# A minibinder on a helical surface of a bacterio-opsin activator domain protein

An arginine projects from one helix of the target, its charged tip carried on a stem long enough for other side chains to lie against. It belongs to a bacterial protein annotated as a bacterio-opsin activator HTH domain-containing protein, against which a 77-residue minibinder was varied step by step. All structures and binding outcomes here were computed, and none was measured.

Target sequence: MALELEEHVEALTLRVFLKSLELLGGTQKLVQTRATSWLSSLLLASYTVVLKEEYLKSEQEIAQRLRITPQTVKNILRSEPLVDNLEELFESEGKDLNIHTAGGIAKLAYRLVKDQKDHTGLCLEFSRRTAGALDIAWAKILLRRLEEKDFPVQSAQHLKEKLGKVWLSGRSVQEVLEELDYPIHTPIELIEKIKENLRMYGLE

Starting binder: SFSRYLKLIQMLLQMLERVVNGDFDPDEVLRVVRPIRRPMRRSPGPGPYVQFVVHFLISLILDIAEERRRERRRRRR

Predicted starting complex, target first:
Amino acid sequence: MALELEEHVEALTLRVFLKSLELLGGTQKLVQTRATSWLSSLLLASYTVVLKEEYLKSEQEIAQRLRITPQTVKNILRSEPLVDNLEELFESEGKDLNIHTAGGIAKLAYRLVKDQKDHTGLCLEFSRRTAGALDIAWAKILLRRLEEKDFPVQSAQHLKEKLGKVWLSGRSVQEVLEELDYPIHTPIELIEKIKENLRMYGLE
Amino acid sequence: SFSRYLKLIQMLLQMLERVVNGDFDPDEVLRVVRPIRRPMRRSPGPGPYVQFVVHFLISLILDIAEERRRERRRRRR
């Protein structure tokens, strides 16, 4: 119970963080503009927004849990949920991202995630790179055949047509897809639901 | 406090910043980062989003460090 709640907080926080990064033009843009220090502020803001909006924690509880000042929490949470002209943002903020601005980006990202609009090319590329690094053969094959537009996955039928005859450690993808719970919102979620299914059959 | 894995992500973000800014020797970054990957390969482990973010950051750090190493070799010739 408590461990499962922590996993949900972390998963949602990282979805918001990834969407925030996409709103800013992706990692390539941040590297090109030398704004990678912004990523720490965005992660902190994402965690703050999720704890407040999804899990209804008080500002004091958030500050204590994240080891930041209550004033920092207030600055994040009182921001407007928006990001304007990216060119002007990169020019005006310089090396460090103002935490109030990070809060605004995270709030917009959170609303988009809750509206099921975090199914982006960045998320898919993220999953492909991770599957390669973990050397999960079936995940690499599966993710090469999927596109951003395939998410959210509403039913087994859509993926069956897309994936055809892929074998997942001794089960066909066709069989596995029939047993998943839909909708599936992200490539990361898809990979994990497939892993869970394979574990039920002793194949993971 | 922050979970152990969120602290790891923060450390990787700081390392990414230093690599992007050229503050690290690329060969030293490669030596430090590769051992971190090994524990994260195993399953079960931290939740899937944590695993995916950590491995993404490691891959990005390694790509940039490798590119900078190639650039140094070209410029020194």

The arginine was target R129, paired with binder D63. From the same binder helix, Y49, F52 and F56 reached a largely nonpolar surface including target L14, F126 and I188. The binder's first helix lay along target T36, L39, L43 and Y47. This design served as the first lead, and every substitution below was made in the binder.

## Step 1: S3->E and L6->V

Set against the current lead, the S3->E, L6->V variant was a weaker predicted binder and was dropped. E3 gained a salt bridge to target R67, but V6 lost the leucine's packing against target L43 and Y47. The new ion pair apparently could not repay that loss.

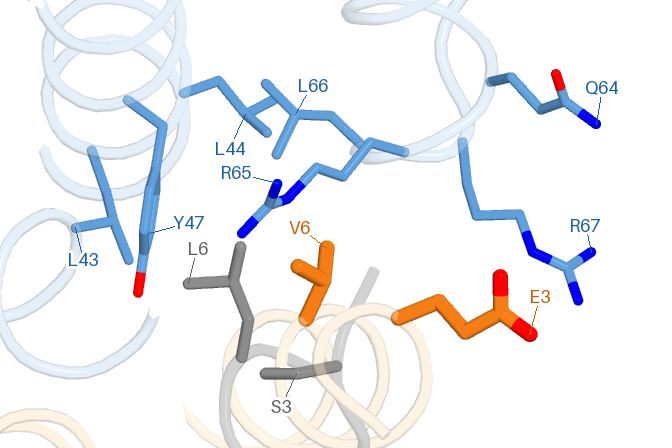
S3->E and L6->V near target L43, Y47 and R67, with old side chains gray, new ones orange and target residues blue. The close-ups each come from a single predicted structure, whose polar contacts are dashed; the text follows the consensus of the predictions, so the two can differ.

## Step 2: F2->A, F52->Y and F56->R

The variant with F2->A, F52->Y and F56->R performed far worse than the current lead in prediction, and could not be placed reliably on the target. F2 had covered target Y47 and L66, while F52 and F56 shared target F126. An arginine beside target R129 may have been repelled, but no substitution was isolated.

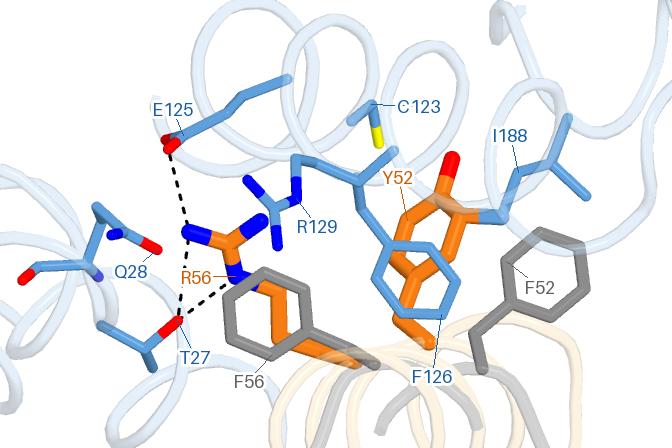
F52->Y and F56->R near target T27, F126, R129 and I188.

## Step 3: Y49->I and F56->I

With Y49->I and F56->I, predicted binding was far weaker than the current lead's, and no credible complex emerged. Y49 had lain against target A11, L14, R15 and I188 and hydrogen-bonded to target T186. Isoleucine has neither a ring's reach nor a hydroxyl, so both positions plausibly lost their fit.

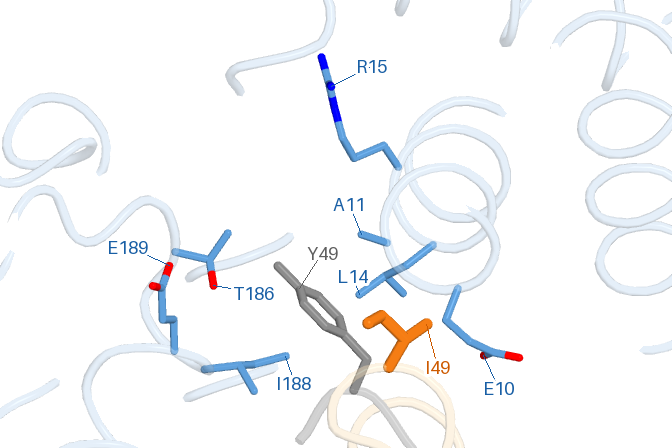
Y49->I near target A11, L14, T186 and I188.

## Step 4: N21->Y and Y49->L

The N21->Y, Y49->L variant's affinity was estimated to be far below the current lead's, and its position on the target was uncertain. N21 had only grazed target R34, making the loss of the well-connected tyrosine the likelier cause.

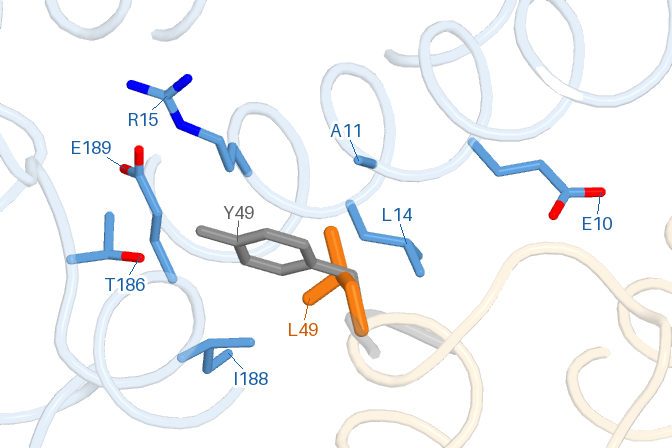
Y49->L, overlaid on the earlier design's pose, near target A11, L14 and I188.

## Step 5: I9->T and D63->S

For predicted binding, I9->T with D63->S was very harmful, leaving no dependable pose. Threonine put a hydroxyl where I9 had met target L14 and L43, and serine removed the charge paired with target R129. Either could have been responsible.

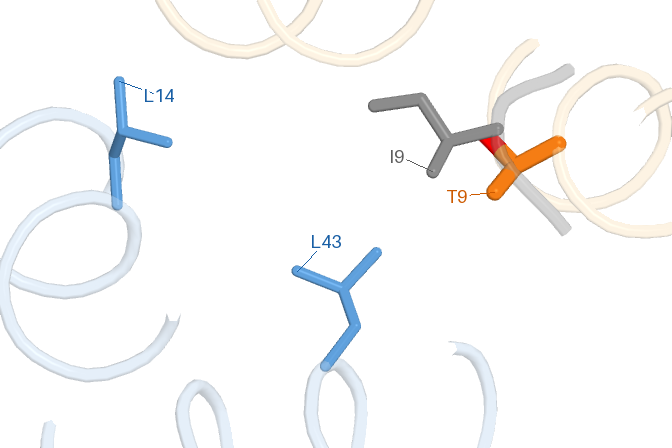
I9->T near target L14 and L43.

## Step 6: Q10->F

Q10->F gave a predicted affinity similar to the current lead's and was not kept. The glutamine had only brushed target L43, whereas the ring rested on target S40, L43 and L44. Binder L13 also reached target F17, but binder L16 left target T36, so gains and losses may have cancelled.

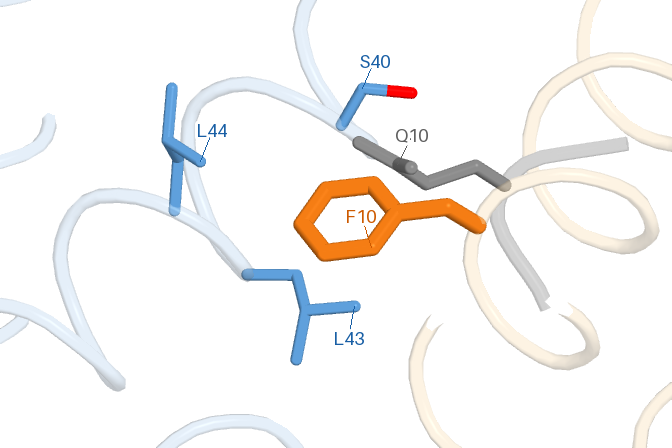
Q10->F near target S40, L43 and L44.

## Step 7: F2->H, Y49->I and F56->L

Beside the current lead, the variant carrying F2->H, Y49->I and F56->L was a weaker binder in the model. H2 found no lasting partner, I49 retained only target L14, and L56 kept target T27 and F126 but lost R129. The binder shifted, and its F52 parted from target T130. The starting design remained the lead.

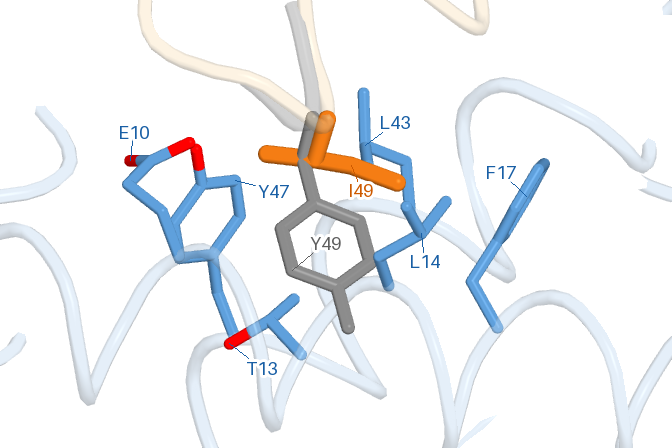
Y49->I, with the old binder overlaid on the new pose, near target E10, L14 and F17.

## Step 8: Y5->H, L13->F and R69->E

The Y5->H, L13->F, R69->E variant was predicted to perform better than the current lead and replaced it. H5 hydrogen-bonded to target E10, where the tyrosine had made no stable contact. F13 kept target L39 and S40 and added F17 and L43, suggesting room for a larger nonpolar group. Position 69 stayed clear of the target. The three contributions could not be separated.

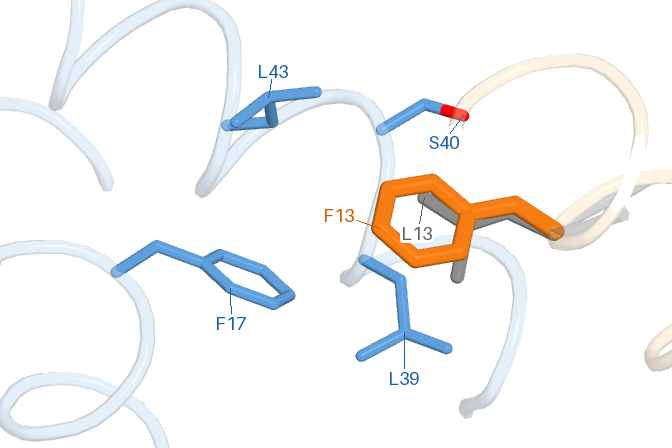
L13->F near target F17, L39, S40 and L43.

## Step 9: Y49->V and S59->Y

Compared with the current lead, Y49->V with S59->Y bound far more weakly in prediction, with no trustworthy pose. Valine could cover little of the tyrosine's footprint. S59 had hydrogen-bonded to target R129, and a bulky ring may have crowded that arginine.

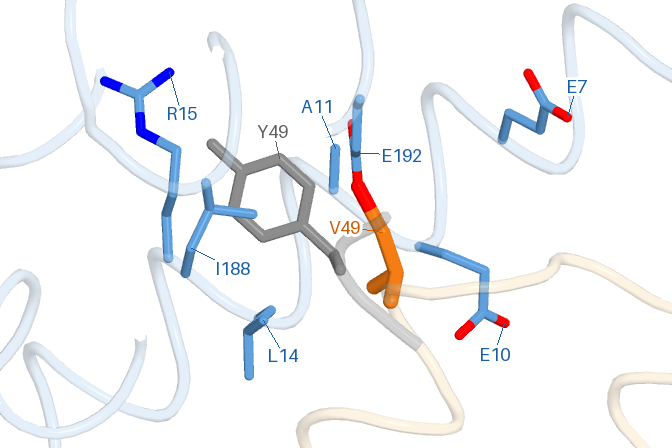
Y49->V near target E7, A11, L14 and I188.

## Step 10: N21->Q and D63->Y

With N21->Q and D63->Y, estimated affinity fell far below the current lead's, and the binding geometry was unresolved. The first substitution was conservative and at the fringe, near target R34. The second removed the salt bridge partner of target R129 and was the more probable cause.

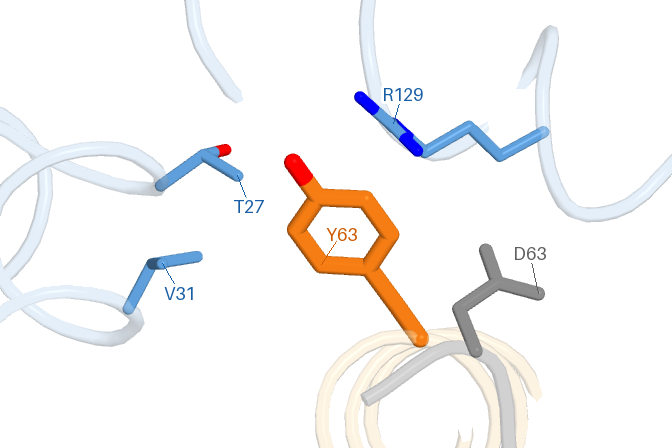
D63->Y near target T27, V31 and R129.

## Step 11: Q10->F

On this background, Q10->F was beneficial for predicted binding, and the variant became the current lead. The ring again met target S40, L43 and L44, and this time binder L16 was not displaced. Binder S3 gained contacts with target E10 and Y47. The different outcome from step 6 suggested a dependence on the substitutions of step 8, perhaps the neighbouring binder F13.

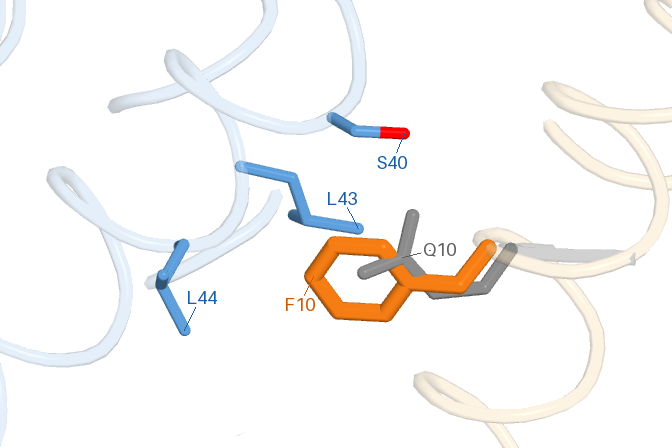
Q10->F beside target S40, L43 and L44.

## Step 12: P46->E and V50->L

P46->E with V50->L raised predicted affinity above the current lead's, and both were carried forward. L50 reached target Y47 in place of L14, and its backbone hydrogen-bonded to target E10. E46 only skimmed target L3, E6 and E10. The binder shifted, bringing its F2 onto target R67 and its P39 onto target L134, so the benefit may have come from the overall seating.

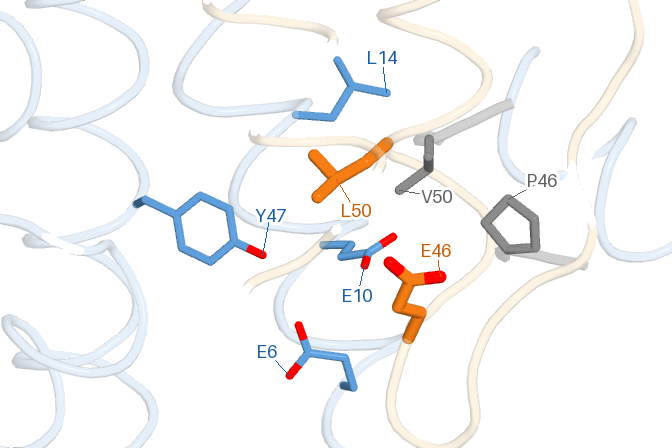
V50->L and P46->E near target E6, E10, L14 and Y47.

## Step 13: F13->I and L50->M

The F13->I, L50->M variant was a far weaker predicted binder than the current lead and was discarded. I13 held target L39 but lost S40 and L43. M50 traded target Y47 for L14 and gave up the backbone hydrogen bond to target E10. Both remained hydrophobic, suggesting that shape mattered too.

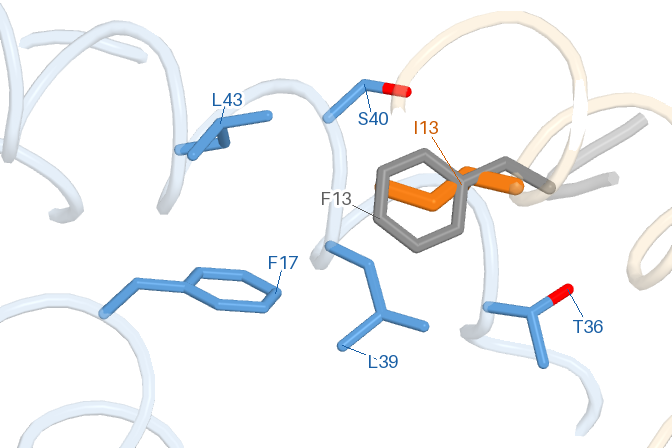
F13->I near target F17, L39, S40 and L43.

## Step 14: F56->L

In the model, F56->L performed worse than the current lead and was not retained. The phenylalanine had spanned target T27, F126 and R129, whereas leucine touched only F126. Binder L60 picked up target T27, apparently without compensating. This lone substitution suggested that the ring's breadth was useful.

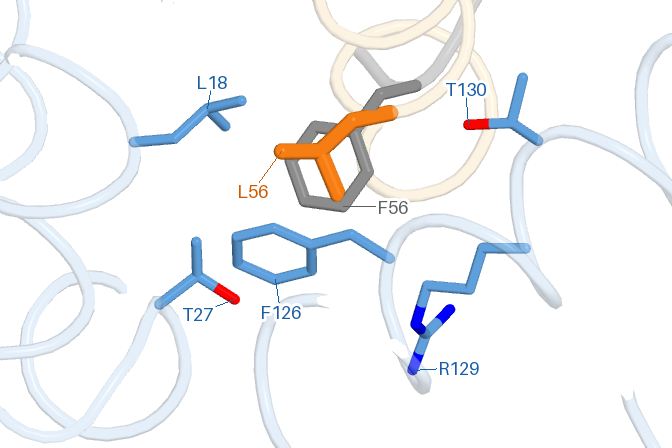
F56->L near target T27, F126 and R129.

## Step 15: L6->I, R42->E and F52->M

With L6->I, R42->E and F52->M, predicted binding was weaker, and the current lead stood. I6 kept target Y47 and added E10. E42 removed a like-charge approach to target R199, but also a salt bridge to target E192. M52 retained target F126 and I188 and gained L18 and S127, while losing packing on T130, L134 and E192. The pose shifted, further obscuring the cause.

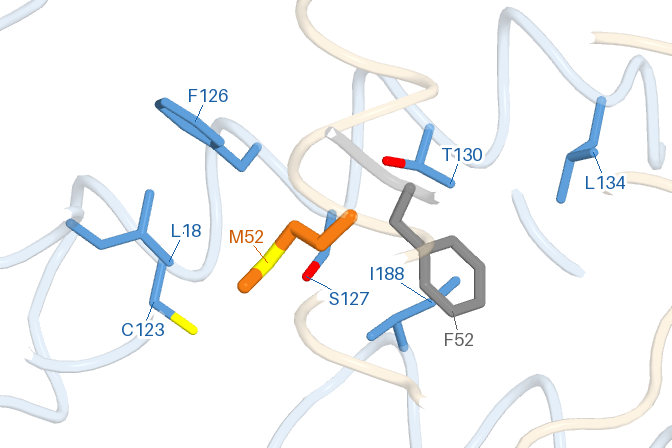
F52->M near target L18, F126, T130, L134 and I188.

## Step 16: L6->M, R42->H and L50->A

The affinity of the L6->M, R42->H, L50->A variant was estimated to be lower than the current lead's, and it was set aside. M6 spread across target E10, L14, L43 and Y47. H42 exchanged the salt bridge to target E192 for a hydrogen bond to target K195, and A50 scarcely reached the surface. The losses at positions 42 and 50 may have outweighed the methionine's wider contact.

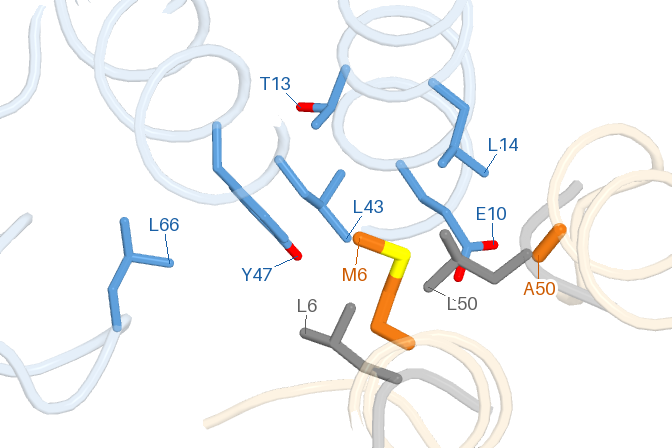
L6->M and L50->A near target E10, L14, L43 and Y47.

## Step 17: F2->L and L60->F

F2->L with L60->F was beneficial for predicted binding and gave a new lead. L2 kept the phenylalanine's partners, target L66 and R67. L60 had hardly met target R129, but F60 lay against target T27, V31 and R129. That added coverage was the likelier source of the gain, which came despite binder F52 losing its backbone hydrogen bond to target T130.

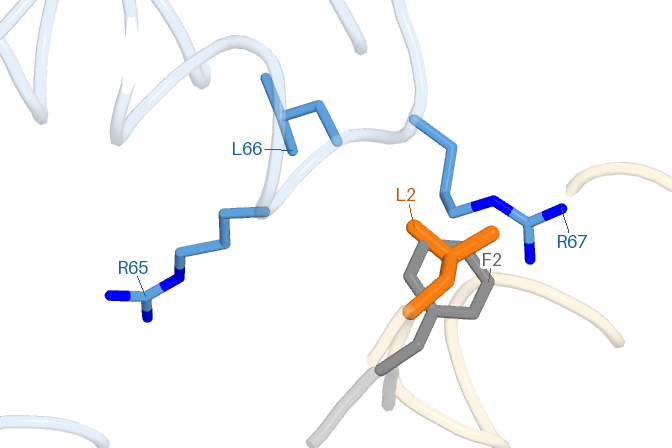
F2->L near target R65, L66 and R67.

## Step 18: P48->F and Y49->K

P48->F with Y49->K left predicted affinity far below the current lead's. F48 abandoned the proline's partners, target E7 and E192, for K195. K49 formed salt bridges with both glutamates but lost target E10, I188 and E189. Complementary charge seemed a poor replacement for the ring, although the loss of the proline may also have contributed.

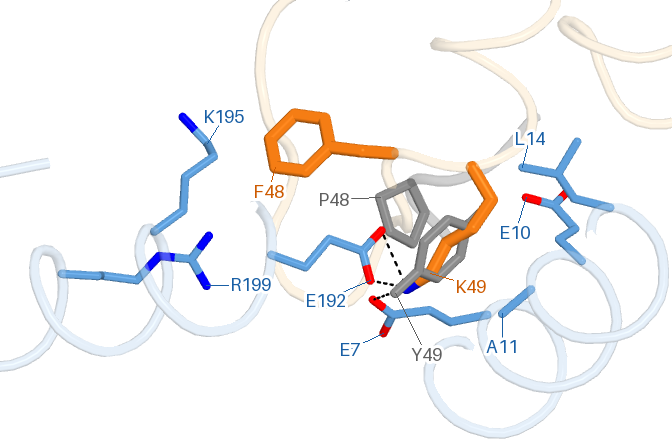
Y49->K and P48->F near target E7, L14, E192 and K195.

## The final design

The lead from step 17 was the best overall, with a confidently modelled interface and far stronger predicted binding than the start. It carried F2->L, Y5->H, Q10->F, L13->F, P46->E, V50->L, L60->F and R69->E.

Final binder: SLSRHLKLIFMLFQMLERVVNGDFDPDEVLRVVRPIRRPMRRSPGEGPYLQFVVHFLISFILDIAEERERERRRRRR

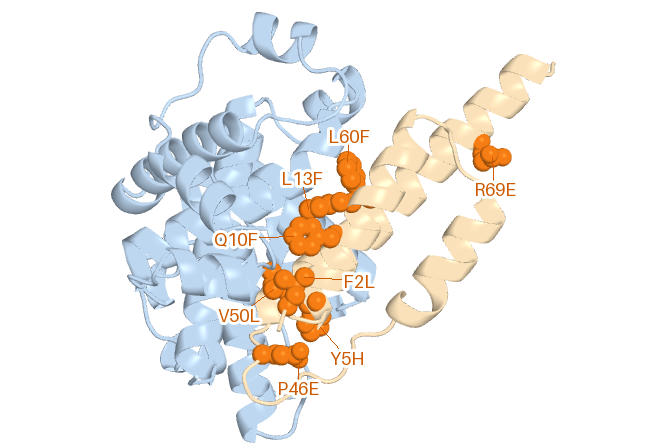
The final complex, with the target pale blue, the binder pale orange and side chains that differ from the start as orange spheres.

## What the target asks of a binder

The predictions favored broad nonpolar side chains on two binder helices. On the first, these were leucine at 6 against target L43 and Y47, and phenylalanines at 10 and 13 over target F17, L39, S40, L43 and L44. Just before that helix, leucine sufficed at 2. On the other helix, they favored tyrosine at 49 between target L14 and I188, leucine at 50 by target E10 and Y47, and phenylalanines at 52, 56 and 60 across target T27, V31, F126 and L134. Target R129 was best served by rings alongside it, a small hydrogen-bonding serine at 59 and an aspartate at 63.

The predictions disfavored shrinking these nonpolar side chains, removing the acid at 63, or trading packing for a new salt bridge. Every variant lacking Y49 fared worse, though each carried other substitutions. Only positions 10 and 56 were tested alone, and the benefit at 10 depended on the rest of the binder, so the other preferences remain inferences from combined changes.